# Mutations in a minibinder against a Flavobacteriaceae peptidoglycan DD-metalloendopeptidase family protein

The binder covered a patch of strands and loops on this peptidoglycan DD-metalloendopeptidase family protein, where nonpolar side chains lay among charged and polar ones. All complexes described here were modeled, and the binding outcomes are predictions drawn from those models, not measurements.

Target sequence: MDTKKFYPLNDTGLIRNCDPKGCGHFGASRGDHTHRGIDFITSPLQVIKAPFDCKIVRYGYPYSDDPSFRLFEVRGMGEYSKYSAKVFYLNPLHDVGDSFKKGEPFAISDDVRRRHGGDITVHVHFELYIDGKLVDPTEYFNSIKV

Starting binder, 68 residues: MEVLFEAVDNLSDDEFLELVARVKYEFEKSFAKGPREEYRRYFEEFLRRSNNPIVKKYVRRILRDYYQ

The two are predicted to dock like this:
Amino acid sequence: MDTKKFYPLNDTGLIRNCDPKGCGHFGASRGDHTHRGIDFITSPLQVIKAPFDCKIVRYGYPYSDDPSFRLFEVRGMGEYSKYSAKVFYLNPLHDVGDSFKKGEPFAISDDVRRRHGGDITVHVHFELYIDGKLVDPTEYFNSIKV
Amino acid sequence: MEVLFEAVDNLSDDEFLELVARVKYEFEKSFAKGPREEYRRYFEEFLRRSNNPIVKKYVRRILRDYYQ
Repeated sequence: MDTKKFYPLNDTGLIRNCDPKGCGHFGASRGDHTHRGIDFITSPLQVIKAPFDCKIVRYGYPYSDDPSFRLFEVRGMGEYSKYSAKVFYLNPLHDVGDSFKKGEPFAISDDVRRRHGGDITVHVHFELYIDGKLVDPTEYFNSIKV
Repeated sequence: MEVLFEAVDNLSDDEFLELVARVKYEFEKSFAKGPREEYRRYFEEFLRRSNNPIVKKYVRRILRDYYQ
């Protein structure tokens, strides 16, 4: 329904397939729960792009027992104001309160293998929210490939 | 690091950001002995050479966080 398209965070739109630690698509099994977003394939220390015009609103932690991994939340701005997102396994270039345009560099990827071992695909995890409700982000990106 | 400065003018903006991130990563691995002045000089040179506001803001944040 929404005709607005997001910029693929990793430029390529390549999505984690399945590896011994799981699959990268929204809704993939995680045992007693399902995957809450989609996983963009990255190299470590790769520039990651803003999916839409947005502002950083919070830094957080994906793992309570390992604060060396970070997430951050963004709120959409302008025509993207109904969207918010959480992005995991990366470090923002700038501070809370700073803004980015769609497609602009906004973070540097980390290396999730530090947590899960060498058989996980290195990736950045992306969750999309509309009016606070988690939704499948897949159809909002122009060039997603598995 | 001196050879990397010679090549900086030929890097795309993304390549330059990734270079800064890699230097920051290497600096942080050595941080146990405190912030080394050599790394401060690298970040100051990156700041001087870039014309991109995103790169400049990122480098200024690194200098603020580690050398203030």

Binder helix 2 lay across target L45, Q46, V47, L93, P105 and I108, while helix 4 followed target residues 92–98 and reached E104. Each variant was compared with its parent, the best design up to that point. All mutations are in the binder.

## 1. E18G, A21Y, K57S

E18G, A21Y and K57S together were predicted to be strongly deleterious. In the parent, E18 rested against target Q46 and V47 and hydrogen-bonded to the V47 backbone, A21 touched target I108, and K57 formed a salt bridge with target D98. The variant could not be placed reliably. Glycine may have weakened helix 2, or tyrosine may have crowded I108.

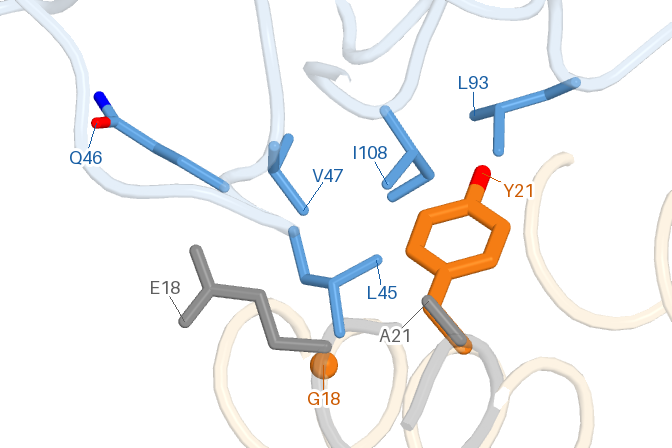
E18G and A21Y overlaid on the parent's pose near target Q46, V47 and I108, with old side chains gray, new ones orange and target residues blue. The close-ups each come from a single predicted structure, whose polar contacts are dashed; the description keeps to bonds found in a majority of the models.

## 2. E18A, K57R, Y58F

Combining E18A, K57R and Y58F was expected to reduce affinity sharply, and left the binding mode uncertain. Arginine retained the charge that had faced target D98, and phenylalanine the ring that had met target L93. Alanine could not supply E18's hydrogen bond to target V47, a plausible but unisolated cause.

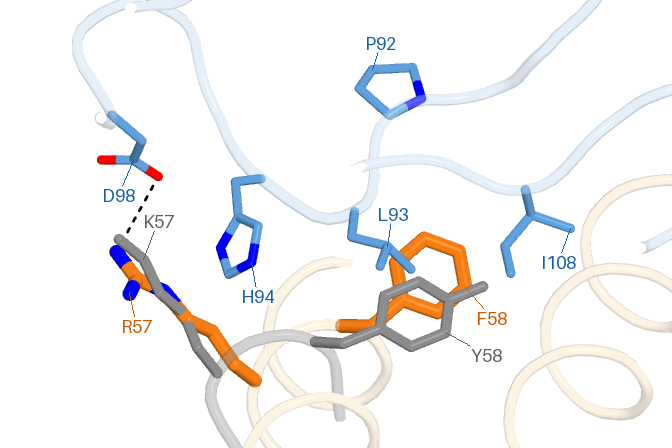
K57R and Y58F beside target L93, H94 and D98.

## 3. E37D, V59I, Y67F

The E37D, V59I and Y67F variant was predicted to stabilize the complex. None of these positions, in helix 3, helix 4 and a loop respectively, consistently touched the target before or after. Binder I54, however, gained side-chain contact and a backbone hydrogen bond with target H94, suggesting an indirect adjustment of helix 4. This variant became the parent.

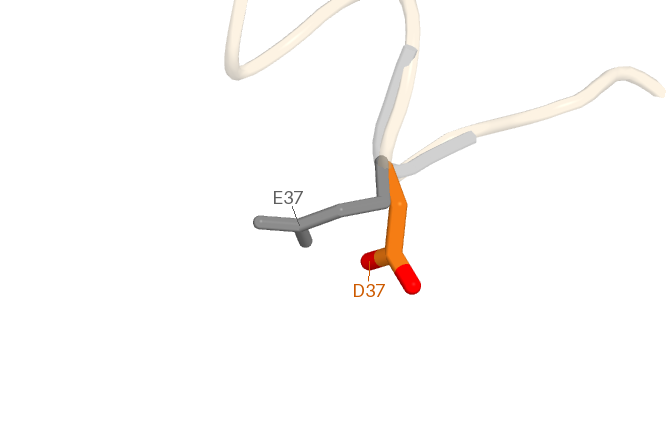
E37D, with no target residue near enough to draw.

## 4. D14W, I54H, K57L

D14W with I54H and K57L was expected to hurt binding badly, and no dependable pose emerged. The parent's D14 paired with target K49, despite lying near the similarly charged target D11. Tryptophan removed that charge, leucine removed the one facing target D98, and histidine introduced polarity where I54 had fitted against target H94, E104 and P105.

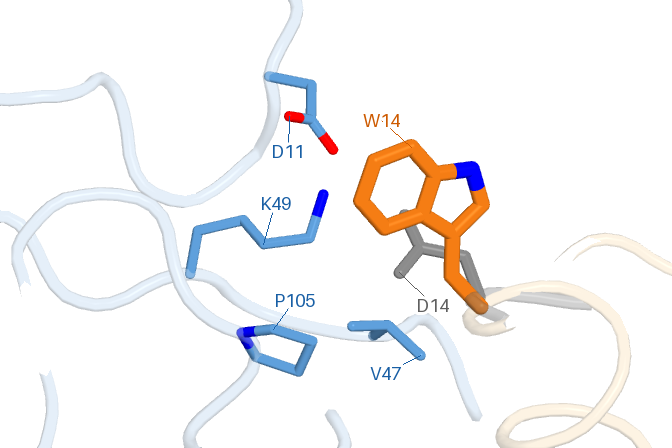
D14W superimposed on the parent's pose near target D11, V47 and K49.

## 5. E18I, A21D, K57Q

For E18I, A21D and K57Q, a large loss of affinity was predicted. No trustworthy complex was obtained, but the old contacts suggested possible costs. Isoleucine could not hydrogen-bond through its side chain to target V47, aspartate brought charge toward nonpolar target I108, and glutamine could not form a salt bridge with target D98.

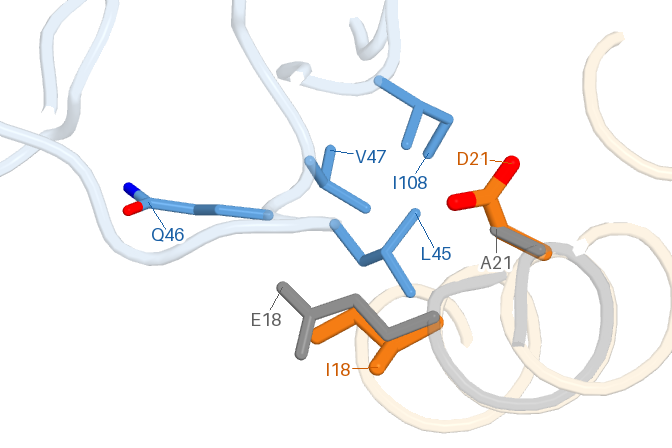
E18I and A21D overlaid on the parent's pose near target Q46, V47 and I108.

## 6. L17N, K57Q, R61N

L17N, K57Q and R61N were predicted to destabilize the complex severely, leaving its geometry unresolved. L17 had nestled among target V47, L93 and P105, a nonpolar site probably ill suited to asparagine. R61 had hydrogen-bonded to target Y59 and the P92 backbone and paired with target D95. Both its charge and that of K57 were removed.

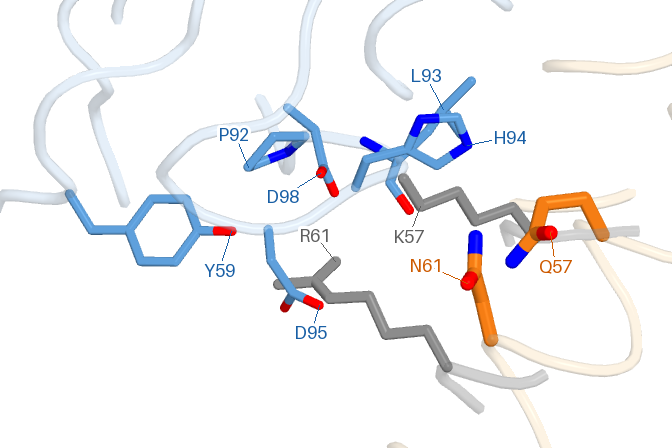
K57Q and R61N mapped onto the parent's pose near target Y59, D95 and D98.

## 7. Y25K, K57V, R61M

Introducing Y25K, K57V and R61M was expected to be highly deleterious, with no credible placement of the binder. Lysine replaced the aromatic ring that had covered target L45, while valine and methionine removed the positive partners of target D98 and D95. These effects could not be separated.

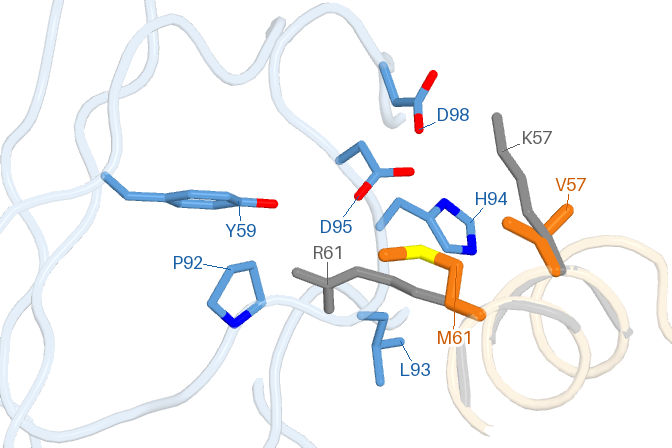
K57V and R61M overlaid on the parent's pose near target H94, D95 and D98.

## 8. I54L, K57S, R61V

The combination of I54L, K57S and R61V was predicted to be neutral. The binder settled differently: L54 moved from target H94, E104 and P105 to L93 and I108, S57 only grazed target L93, and V61 lay against target P92, L93 and H94. Binder L17 gained target L45 and I108, and binder E18 also reached L45.

New nonpolar contacts may have offset the lost salt bridges of binder D14, K57 and R61, which were evidently dispensable in this arrangement. The parent was retained.

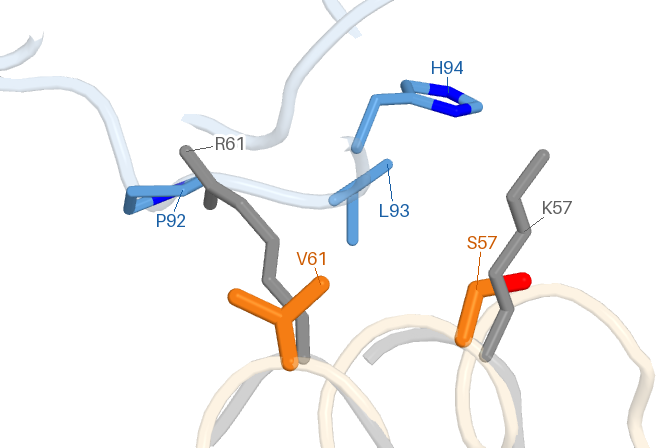
K57S and R61V near target P92, L93 and H94, with the parent superimposed on the new pose.

## 9. L17I, I54Y, Y58A

Together, L17I, I54Y and Y58A were expected to reduce affinity greatly, and the pose was indeterminate. Isoleucine changed the branching that faced target V47, L93 and P105, tyrosine added bulk beside target H94 and E104, and alanine removed the ring against target L93. A poorer steric fit was a reasonable inference.

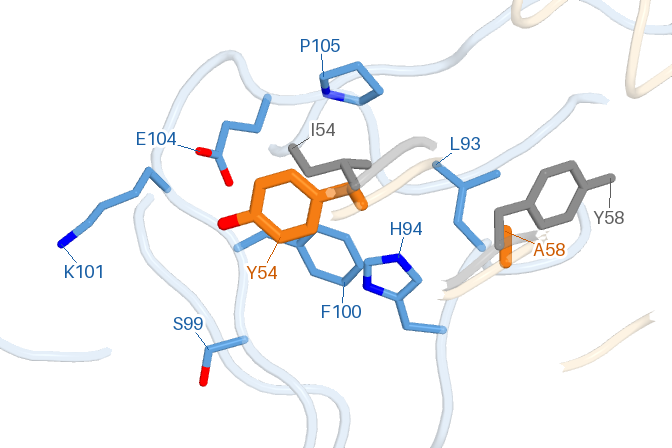
I54Y and Y58A overlaid on the parent's pose near target L93, H94, E104 and P105.

## 10. L17M, K57E, R61H

A strongly deleterious effect was predicted for L17M, K57E and R61H, which gave no well-defined complex. Glutamate might have repelled target D98, and the shorter, mostly neutral histidine was unlikely to reproduce R61's pairing with target D95. Methionine kept position 17 nonpolar but altered its shape.

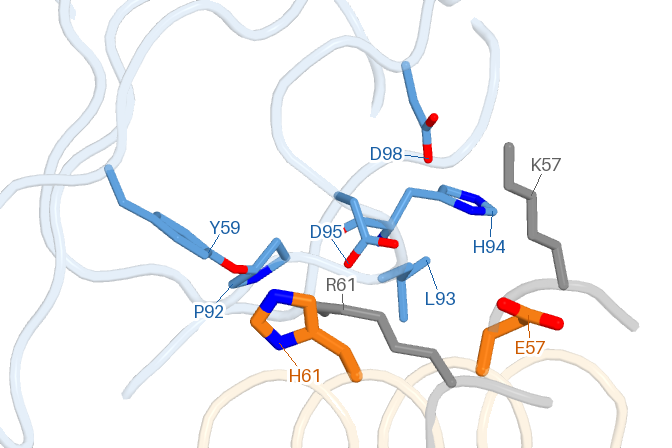
K57E and R61H beside target H94, D95 and D98.

## 11. V20I, E44L, R61K

V20I, E44L and R61K were expected to enhance affinity. Positions 20 and 44, in helices 2 and 3, made no persistent contact with the target in either form. K61 still touched target H94 but lacked the arginine's links to target Y59, P92, L93 and D95. The contacts therefore did not explain the gain. All three mutations were carried forward.

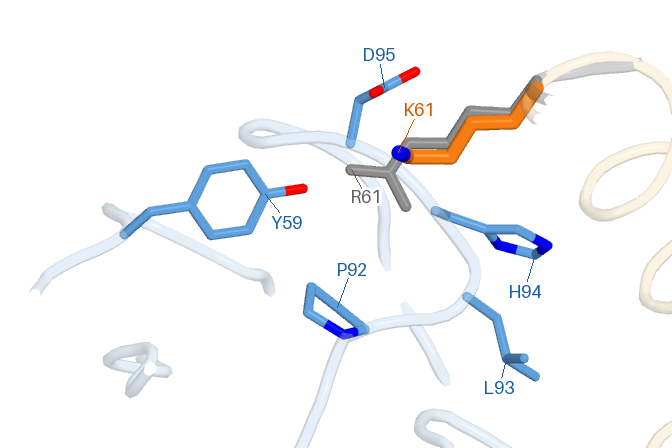
R61K beside target Y59, P92, L93, H94 and D95.

## 12. D14E, K57I, R64Q

The set D14E, K57I and R64Q was predicted to destabilize the complex substantially, and the binder's position became uncertain. Glutamate lengthened the acid lying between target K49 and D11. Isoleucine and glutamine removed the charges paired with target D98 and D95, possibly loosening helix 4.

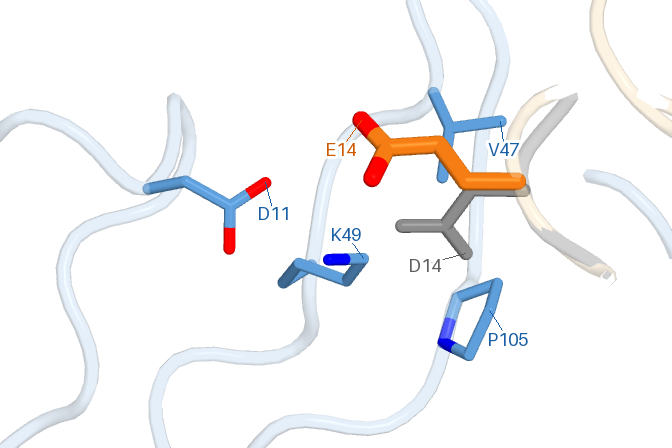
D14E superimposed on the parent's pose near target D11, V47 and K49.

## 13. P35N, E38K, K56R

The variant with P35N, E38K and K56R was expected to help binding. Neither the old nor the new residues, at positions 35 and 38 in helix 3 and 56 in helix 4, engaged the target consistently. An effect on the binder's fold or overall charge was possible, but the contacts offered no explanation. It became the new parent.

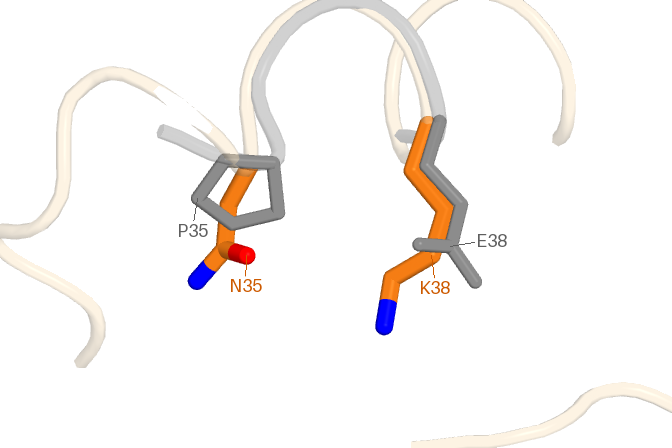
P35N and E38K, with no target residue close enough to show.

## 14. A21I, Y25F, I54V

A21I, Y25F and I54V were predicted to reduce affinity markedly, and yielded no convincing pose. Isoleucine may have been too large opposite target I108, while valine offered less surface to target H94 and E104. Phenylalanine preserved the ring that had met target L45. Nonpolar character alone was apparently insufficient.

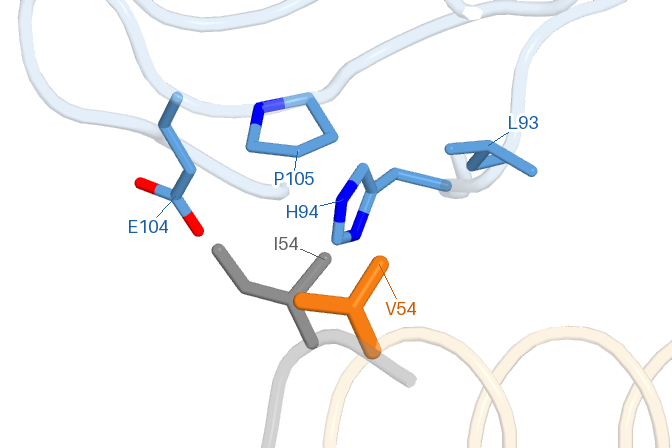
I54V near target L93, H94, E104 and P105.

## 15. L17V, K61V, R64P

Adding L17V, K61V and R64P was expected to hurt considerably, with no reliable binding mode. V17 may have underfilled the site at target V47, L93 and P105. Proline removed R64's salt bridge to target D95 and could have disrupted helix 4. Valine replaced a lysine that by then touched target H94 and D95, although V61 had been tolerated in variant 8.

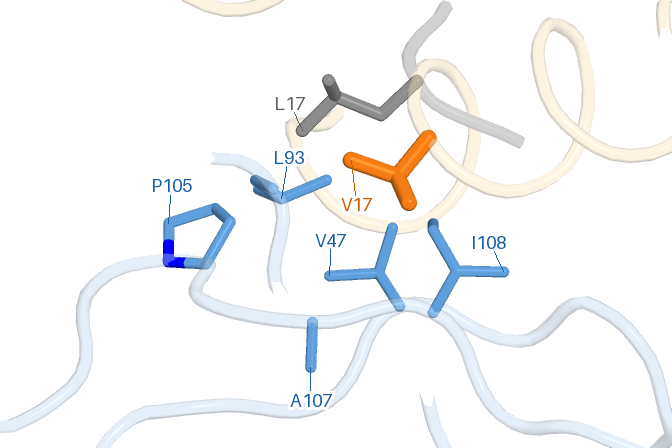
L17V overlaid on the parent's pose near target V47, L93 and P105.

## 16. L17N, K57R, K61D

With L17N, K57R and K61D, the complex was predicted to be far less stable, and its structure was unresolved. Asparagine again made position 17 polar opposite target V47, L93 and P105. Aspartate risked repulsion from target D95, whereas arginine conserved the charge facing target D98.

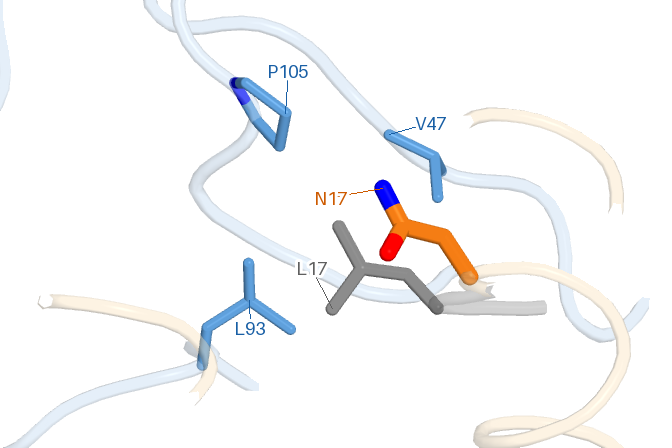
L17N mapped onto the parent's pose near target V47, L93 and P105.

## The final design and the target's preferences

Variant 13 was the best design overall. It had a confidently modeled interface and was predicted to bind far better than the starting binder. It carried V20I, P35N, E37D, E38K, E44L, K56R, V59I, R61K and Y67F, of which only R61K lay at the interface.

Final binder: MEVLFEAVDNLSDDEFLELIARVKYEFEKSFAKGNRDKYRRYFLEFLRRSNNPIVRKYIRKILRDYFQ

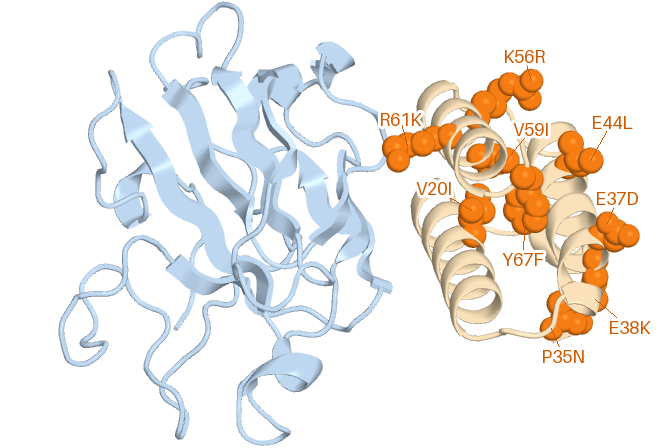
The final complex, with the target pale blue, the binder pale orange and side chains differing from the start as orange spheres.

Because mutations were always combined, preferences at single positions remained inferences. On binder helix 2, the predictions favored leucine at 17 against target V47, L93 and P105, a small residue at 21 opposite target I108, and tyrosine at 25 over target L45. They also favored keeping binder E18 for the target V47 backbone and binder D14 for target K49.

On helix 4, they favored a medium-sized aliphatic residue at 54, tyrosine at 58 against target L93, and basic residues at 57, 61 and 64 along target H94, D95 and D98. The charges at 57 and 61 could be given up in one repositioned complex, though without benefit. The predictions argued against polar or reshaped side chains at 17, bulk or charge at 21, acids facing the target's aspartate-bearing loop, and proline at 64. Every predicted gain came from largely preserving the interface while changing residues outside it.